Reshaping a nanobody against a ribonucleotide reductase activator

A site made mostly of loops poses a mixed chemical problem: a binder must cover scattered hydrophobic side chains while finding partners for exposed backbone and for charges of both signs. Here such a site belongs to the anaerobic ribonucleoside-triphosphate reductase-activating protein from Bacteroidales, and the binder is a nanobody. All structures and binding effects are computed, with nothing measured in the laboratory.

Target sequence: MSNILYVAKIVSSTSVDGVGLRNSLYVSGCNFHCPGCHNKEWWPLESGQEMTIEEVYAALNVDDFNISILGGEPLVQYPAILELCRSIKERTDKTIWIWTGYEMAQVKSLFNDLIKYVDVIVDGVFKENLRDATLPFRGSKNQRIYEIVHNPEIRITDISDRFD

Starting nanobody: QVKLEESGGGLVQAGGSLRLSCAASGSTDGLSIMGWFRQAPGKEREFVADISQNGKYKYYADSVKGRFTIYRDNYKNTVYLQMNSLKPEDTAVYYCNAGYPNQGDQYWGQGTQVTVSS

In silico complex, binder last:
Amino acid sequence: MSNILYVAKIVSSTSVDGVGLRNSLYVSGCNFHCPGCHNKEWWPLESGQEMTIEEVYAALNVDDFNISILGGEPLVQYPAILELCRSIKERTDKTIWIWTGYEMAQVKSLFNDLIKYVDVIVDGVFKENLRDATLPFRGSKNQRIYEIVHNPEIRITDISDRFD
Amino acid sequence: QVKLEESGGGLVQAGGSLRLSCAASGSTDGLSIMGWFRQAPGKEREFVADISQNGKYKYYADSVKGRFTIYRDNYKNTVYLQMNSLKPEDTAVYYCNAGYPNQGDQYWGQGTQVTVSS
Repeated sequence: MSNILYVAKIVSSTSVDGVGLRNSLYVSGCNFHCPGCHNKEWWPLESGQEMTIEEVYAALNVDDFNISILGGEPLVQYPAILELCRSIKERTDKTIWIWTGYEMAQVKSLFNDLIKYVDVIVDGVFKENLRDATLPFRGSKNQRIYEIVHNPEIRITDISDRFD
Repeated sequence: QVKLEESGGGLVQAGGSLRLSCAASGSTDGLSIMGWFRQAPGKEREFVADISQNGKYKYYADSVKGRFTIYRDNYKNTVYLQMNSLKPEDTAVYYCNAGYPNQGDQYWGQGTQVTVSS
């Protein structure tokens, strides 16, 4: 597991990155480069600061708020992101929301262990021609919000309609 | 680039009601969530409620559920907080907040004072 994350920004107490108040980790590095992206400065991995996973954990775990992981593309740094999510879930009761340009089928196929340690995945690339500024937590209509329930068995449900 | 202007605060007796307004102006395209925070003297700022632009997502702090209602008028770019059954512990400066998803930046109003007397 990588011990280093490249971090663009950490924002505490935000209401725009998932249900309720959350502390948001914005990672650098993105492989999708969507037309119309608002975060182009974060596309290069090295645009972020190097932080250890423990440093990132400490910066996110400053209060009782839950965690969101977004930015560029978190799964560019998958081994480090997986370890961070595992650490959060083993050491706290916090929920984790993660945004990815990959679709859920790809997440299941390429990044399946992530599903064990996150509560919500917002999938799909931003598509400028499907932009919808009225949608919470998403930029375009193609993106879906999946809830993951872990007990008694892992169950993944598209909950986007709760917000549309 | 975005300006948020609160109004509707004041002095009210316990059990009374107030309605706060937050008018957004400027470059408001893409503001997906607007809401309210409050801060009492000597305490940390706390979340009160928020609402999505389409009105389908609303979220309330436990301390105000059932007493406060958030809603919006998109023609006026205005979000409202109806505060009923007010208690002295609701006394605070109430701040309007708005943001763009996945950008890390938020906009804040200047605040409006709500004082609930016993």

Numbering is sequential along each chain and follows no antibody scheme. Each variant is built on, and compared with, the best design so far, called the parent.

What does I33Y+Q53R do, given that CDR1's I33 rests against target V16 and F137, and CDR2's Q53 against target T134? Predicted affinity decreases sharply, and no reliable binding geometry emerges. Tyrosine may be too large for the isoleucine's space, though the two replacements cannot be separated.

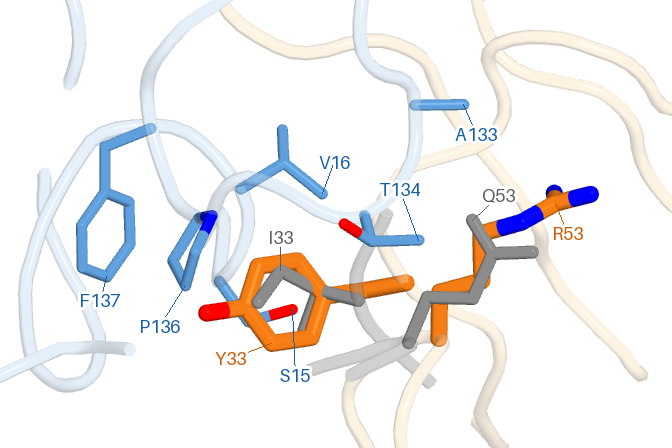
I33Y+Q53R near target V16, T134 and F137, with old side chains gray, new ones orange and target residues blue. Dashes in these pictures mark polar contacts in a single prediction; the text counts only contacts that most of the models share.

In CDR2, Y57 covers target V19, F137 and F163 and hydrogen-bonds to the G20 backbone, while CDR3's P101 grazes target V16 and D17. How does Y57H+P101A fare? It is expected to be a much weaker binder, and its placement is uncertain. The smaller, more polar histidine probably covers this hydrophobic patch poorly.

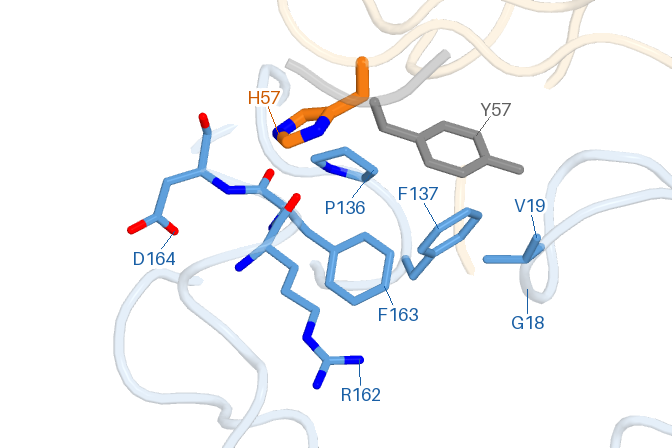
Y57H beside target V19, F137 and F163.

What about D29P+Y57L+D105A, which replaces that tyrosine along with the aspartates paired with target R131 and K9? Predicted affinity is far lower, with no dependable model of the complex. Removing both salt bridges and an aromatic ring offers several plausible causes.

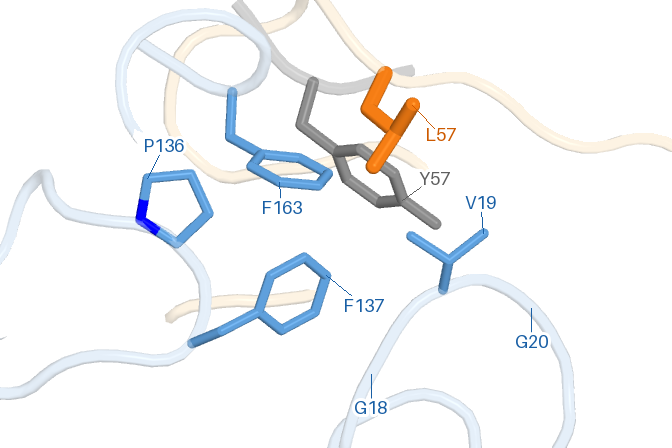
Y57L near target V19, G20 and F137.

CDR2's Y59 lies on target V19 and G20, and CDR3's N97 hydrogen-bonds to target S15. What follows from Y59H+N97V? Predicted affinity decreases. H59 keeps no lasting contact and V97 only brushes S15, losses that apparently outweigh new hydrogen bonds from the nanobody's Q106.

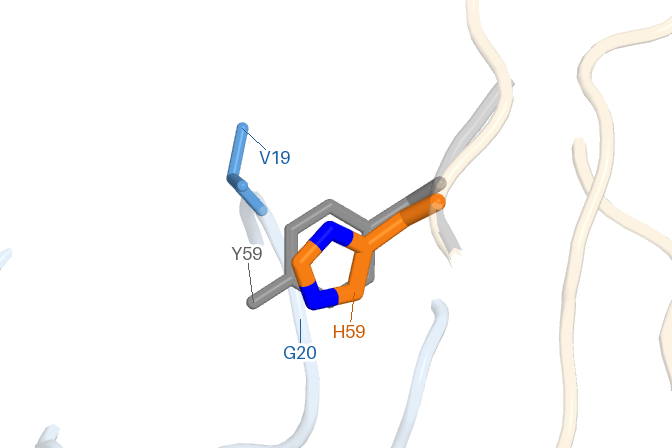
Y59H beside target V19 and G20.

S52 in CDR2 meets target P136, while G104 in CDR3 skims target K9, V11 and Y26. How does S52Y+G104S compare? This variant is expected to bind far more weakly and cannot be placed with confidence. Both side chains grow, so crowding is a possible explanation.

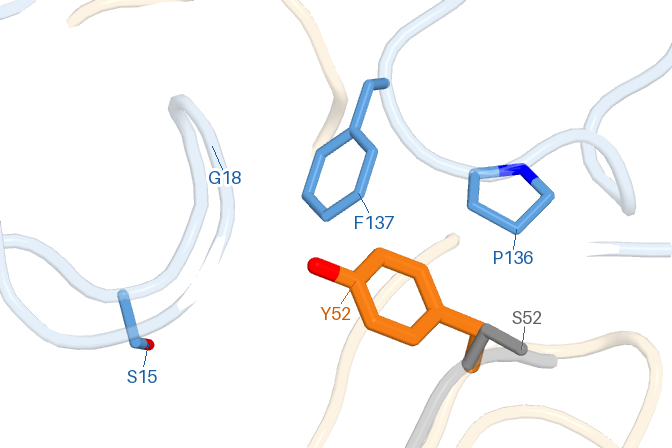
S52Y near target P136 and F137.

In CDR3, N102 touches target L70 and hydrogen-bonds to D17, N39 and G71, while Q103 leans on target H38. What does N102F+Q103R bring? Predicted affinity increases, and this variant becomes the parent. F102 keeps a backbone bond to target N39 and settles against F137, R138 and G139. R103 forms a salt bridge with target E41 and hydrogen bonds with K9, H38 and N39. Aromatic packing and charge pairing may both contribute.

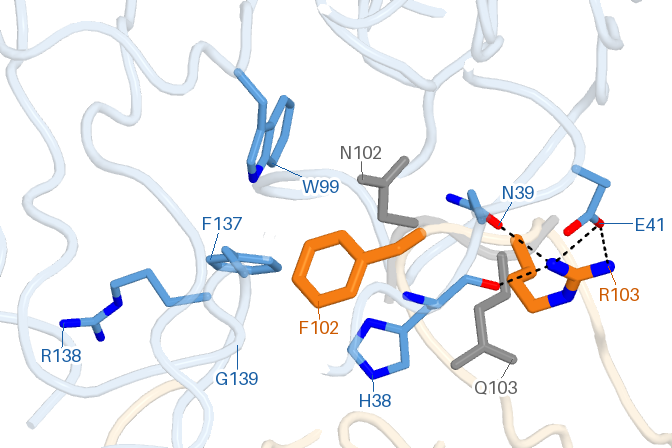
N102F+Q103R among target H38, N39, E41 and F137.

What is the effect of S32R+S52G+K56D, when CDR1's S32 grazes target V16, A133 and L135, S52 meets target P136, and CDR2's K56 lies along target F163 and D164? Predicted affinity is much lower. R32 reaches the target's R138 backbone, but G52 loses contact, D56 hardly meets D164, and the nanobody's D29 salt bridge disappears. An acid beside target D164 probably suffers repulsion.

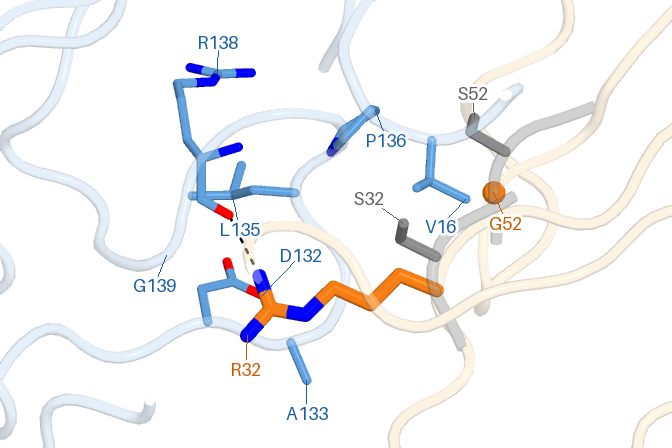
S32R+S52G near target A133, P136 and R138.

Y59 covers target V19 and G20, CDR3's Y100 brushes target V16, and F102 sits against target F137 through G139. How does Y59N+Y100D+F102M fare? A far weaker binder is expected. There is no trustworthy structure to explain why, though losing three aromatic rings could cost both packing and loop support.

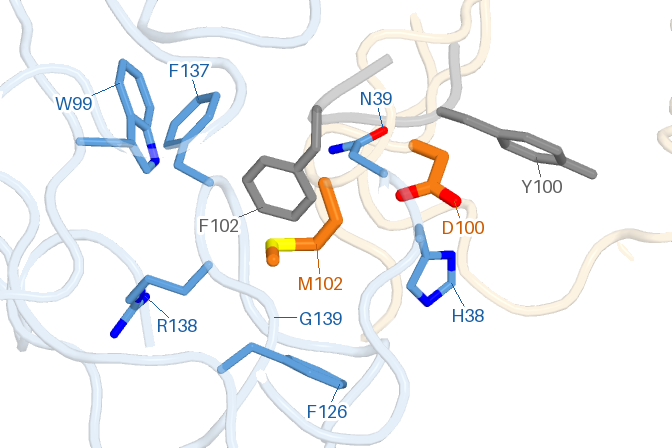
Y100D+F102M with target W99, F137 and R138.

What happens with D50F+K56H+Y59W, where CDR2's D50 skims target S15, K56 contacts the target's C-terminal end, and Y59 covers target V19 and G20? Predicted affinity decreases greatly. F50 gains packing against target S15 and F137, and H56 bonds to the target's D164 backbone, but W59 finds no steady contact. The nanobody's Y57 and R103 also lose hydrogen bonds, suggesting that the added bulk shifts the interface.

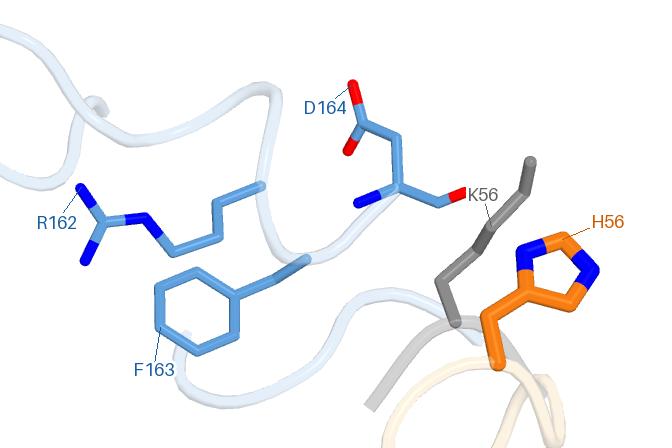
K56H beside target R162, F163 and D164.

How does D50G+K56A+F102Y compare, altering those same contacts of D50 and K56 along with the ring against target F137? Predicted affinity is far lower. G50 and A56 make little or no contact, and Y102 gains a hydrogen bond to the target's G139 backbone but leaves F137. The nanobody's D29 salt bridge goes too, so the new bond seems poor compensation.

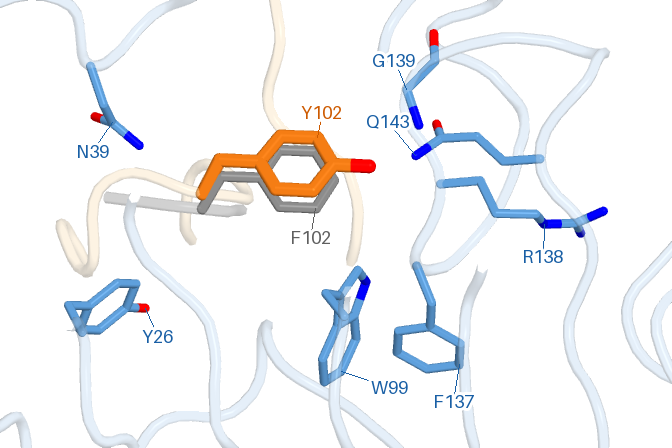
F102Y near target F137, R138 and G139.

Q53 touches target T134, its CDR2 neighbor G55 has no regular partner, and CDR3's Q106 touches target T14. What does Q53R+G55R+Q106R do? It is expected to be a stronger binder and becomes the parent. R53 stays on T134, R55 remains unengaged, and R106 hydrogen-bonds to the target's S13 backbone. That bond or the added positive charge may help, but neither is isolated. Since Q53R is accommodated here, I33Y looks the likelier problem in the first variant.

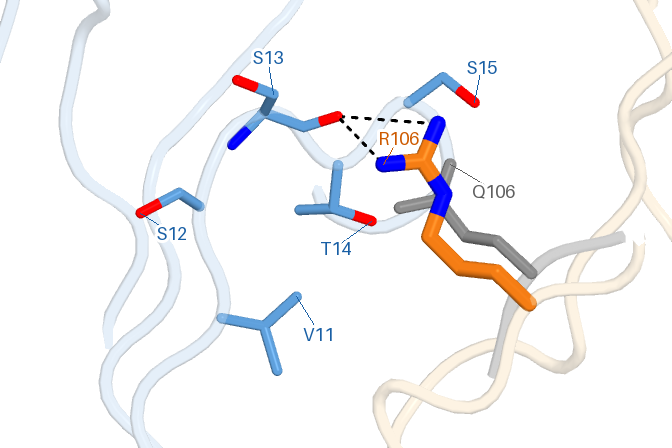
Q106R beside target S12, S13 and T14.

D29 in CDR1 pairs with target R131, and Y57 now spans target V19, P136, F137 and F163. What follows from D29Q+Y57V? Predicted affinity decreases steeply. Q29 disengages, while V57 retains P136 and F163 but gives up V19, F137 and the bond to target G20. Like histidine and leucine, valine probably lacks the reach of tyrosine, although each comes with other replacements.

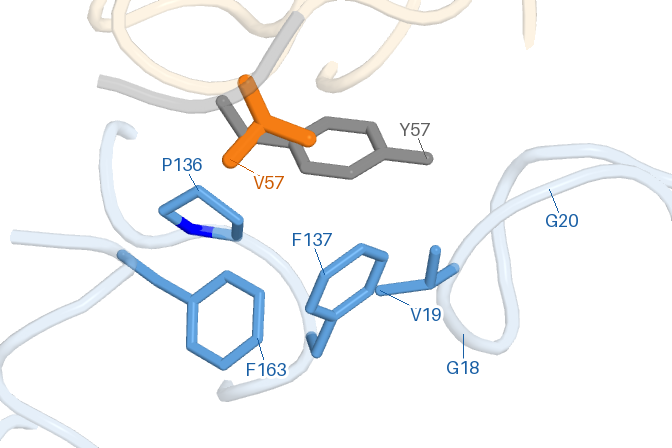
Y57V among target V19, P136, F137 and F163.

In CDR1, G30 and S32 lightly touch the target loop around A133, while G104 in CDR3 bonds through its backbone to target Y26. How does G30S+S32N+G104I fare? Predicted affinity is lower. S30 hydrogen-bonds to target R131, N32 bonds to the target's A133 and L135 backbone, and I104 nestles against target K9, V11, Y26 and W42. These gains may not repay the loss of the Y26 bond, the nanobody's D29 salt bridge and I33's contact with target F137.

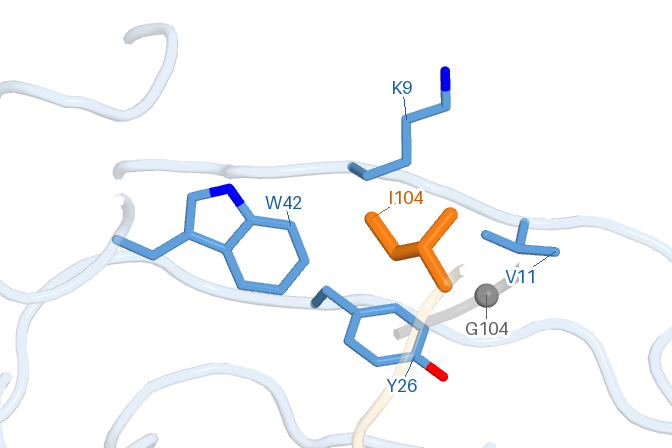
G104I near target K9, V11, Y26 and W42.

What about K56M+P101K+R106L, given that K56 lies along target F163 and D164, P101 grazes target V16 and D17, and R106 bonds to target S13? Predicted affinity is essentially unchanged, and the parent stays. M56 preserves the lysine's packing, K101 bonds to the target backbone at D132, L135 and R138, and L106 rests on target T14. The gains may simply offset the lost S13 bond and reduced packing by the nanobody's I33 and Y57.

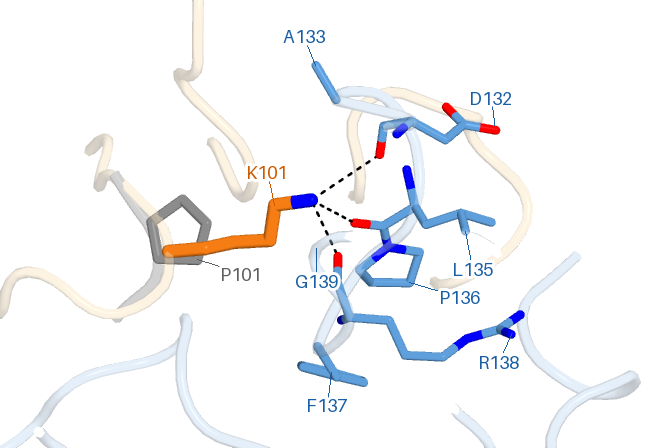
P101K beside target D132, L135 and R138.

With D29 paired to target R131, K56 beside target D164, and G104 bonded to target Y26, what does D29Y+K56E+G104L do? It is expected to be a much weaker binder, with no credible bound arrangement. A lost salt bridge, neighboring acids and bulk in place of glycine could each contribute.

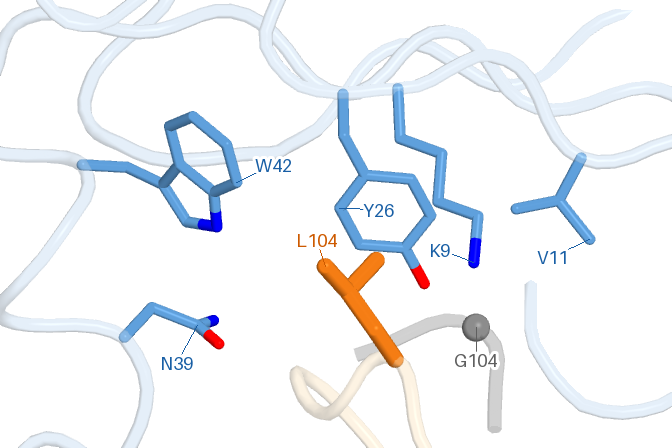
G104L near target K9, Y26 and W42.

The best design overall carries Q53R+G55R+N102F+Q103R+Q106R. Its predicted affinity is far higher than that of the starting nanobody, and its interface is modelled with moderate confidence.

Final nanobody: QVKLEESGGGLVQAGGSLRLSCAASGSTDGLSIMGWFRQAPGKEREFVADISRNRKYKYYADSVKGRFTIYRDNYKNTVYLQMNSLKPEDTAVYYCNAGYPFRGDRYWGQGTQVTVSS

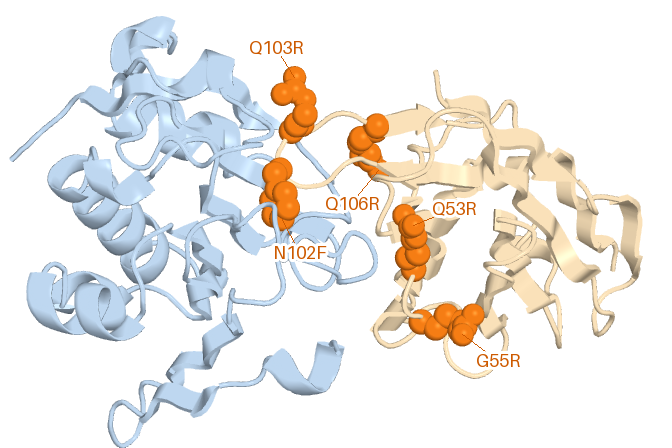
The final complex, with the target pale blue, the nanobody pale orange and side chains that differ from the start as orange spheres.

The predictions favor hydrophobic cover around target F137, supplied by the nanobody's isoleucine at 33, tyrosine at 57 and phenylalanine at 102. Y59 extends this cover over target V19, and framework F37 and F47 over target L21. Around it they favor matched charges, with D29 facing target R131, R103 facing target E41 and D105 facing target K9. Arginines at 53, 55 and 106 are favored as a group, and position 56 appears to suit a long, nonacidic side chain such as lysine or methionine.

The predictions argue against bulky residues at nanobody positions 52 and 104, a large ring at 33, acids at 56, and replacing Y57 or Y59. Because replacements always come in combination, these preferences remain inferences. A new contact seems most useful when it leaves the existing packing and salt bridges in place.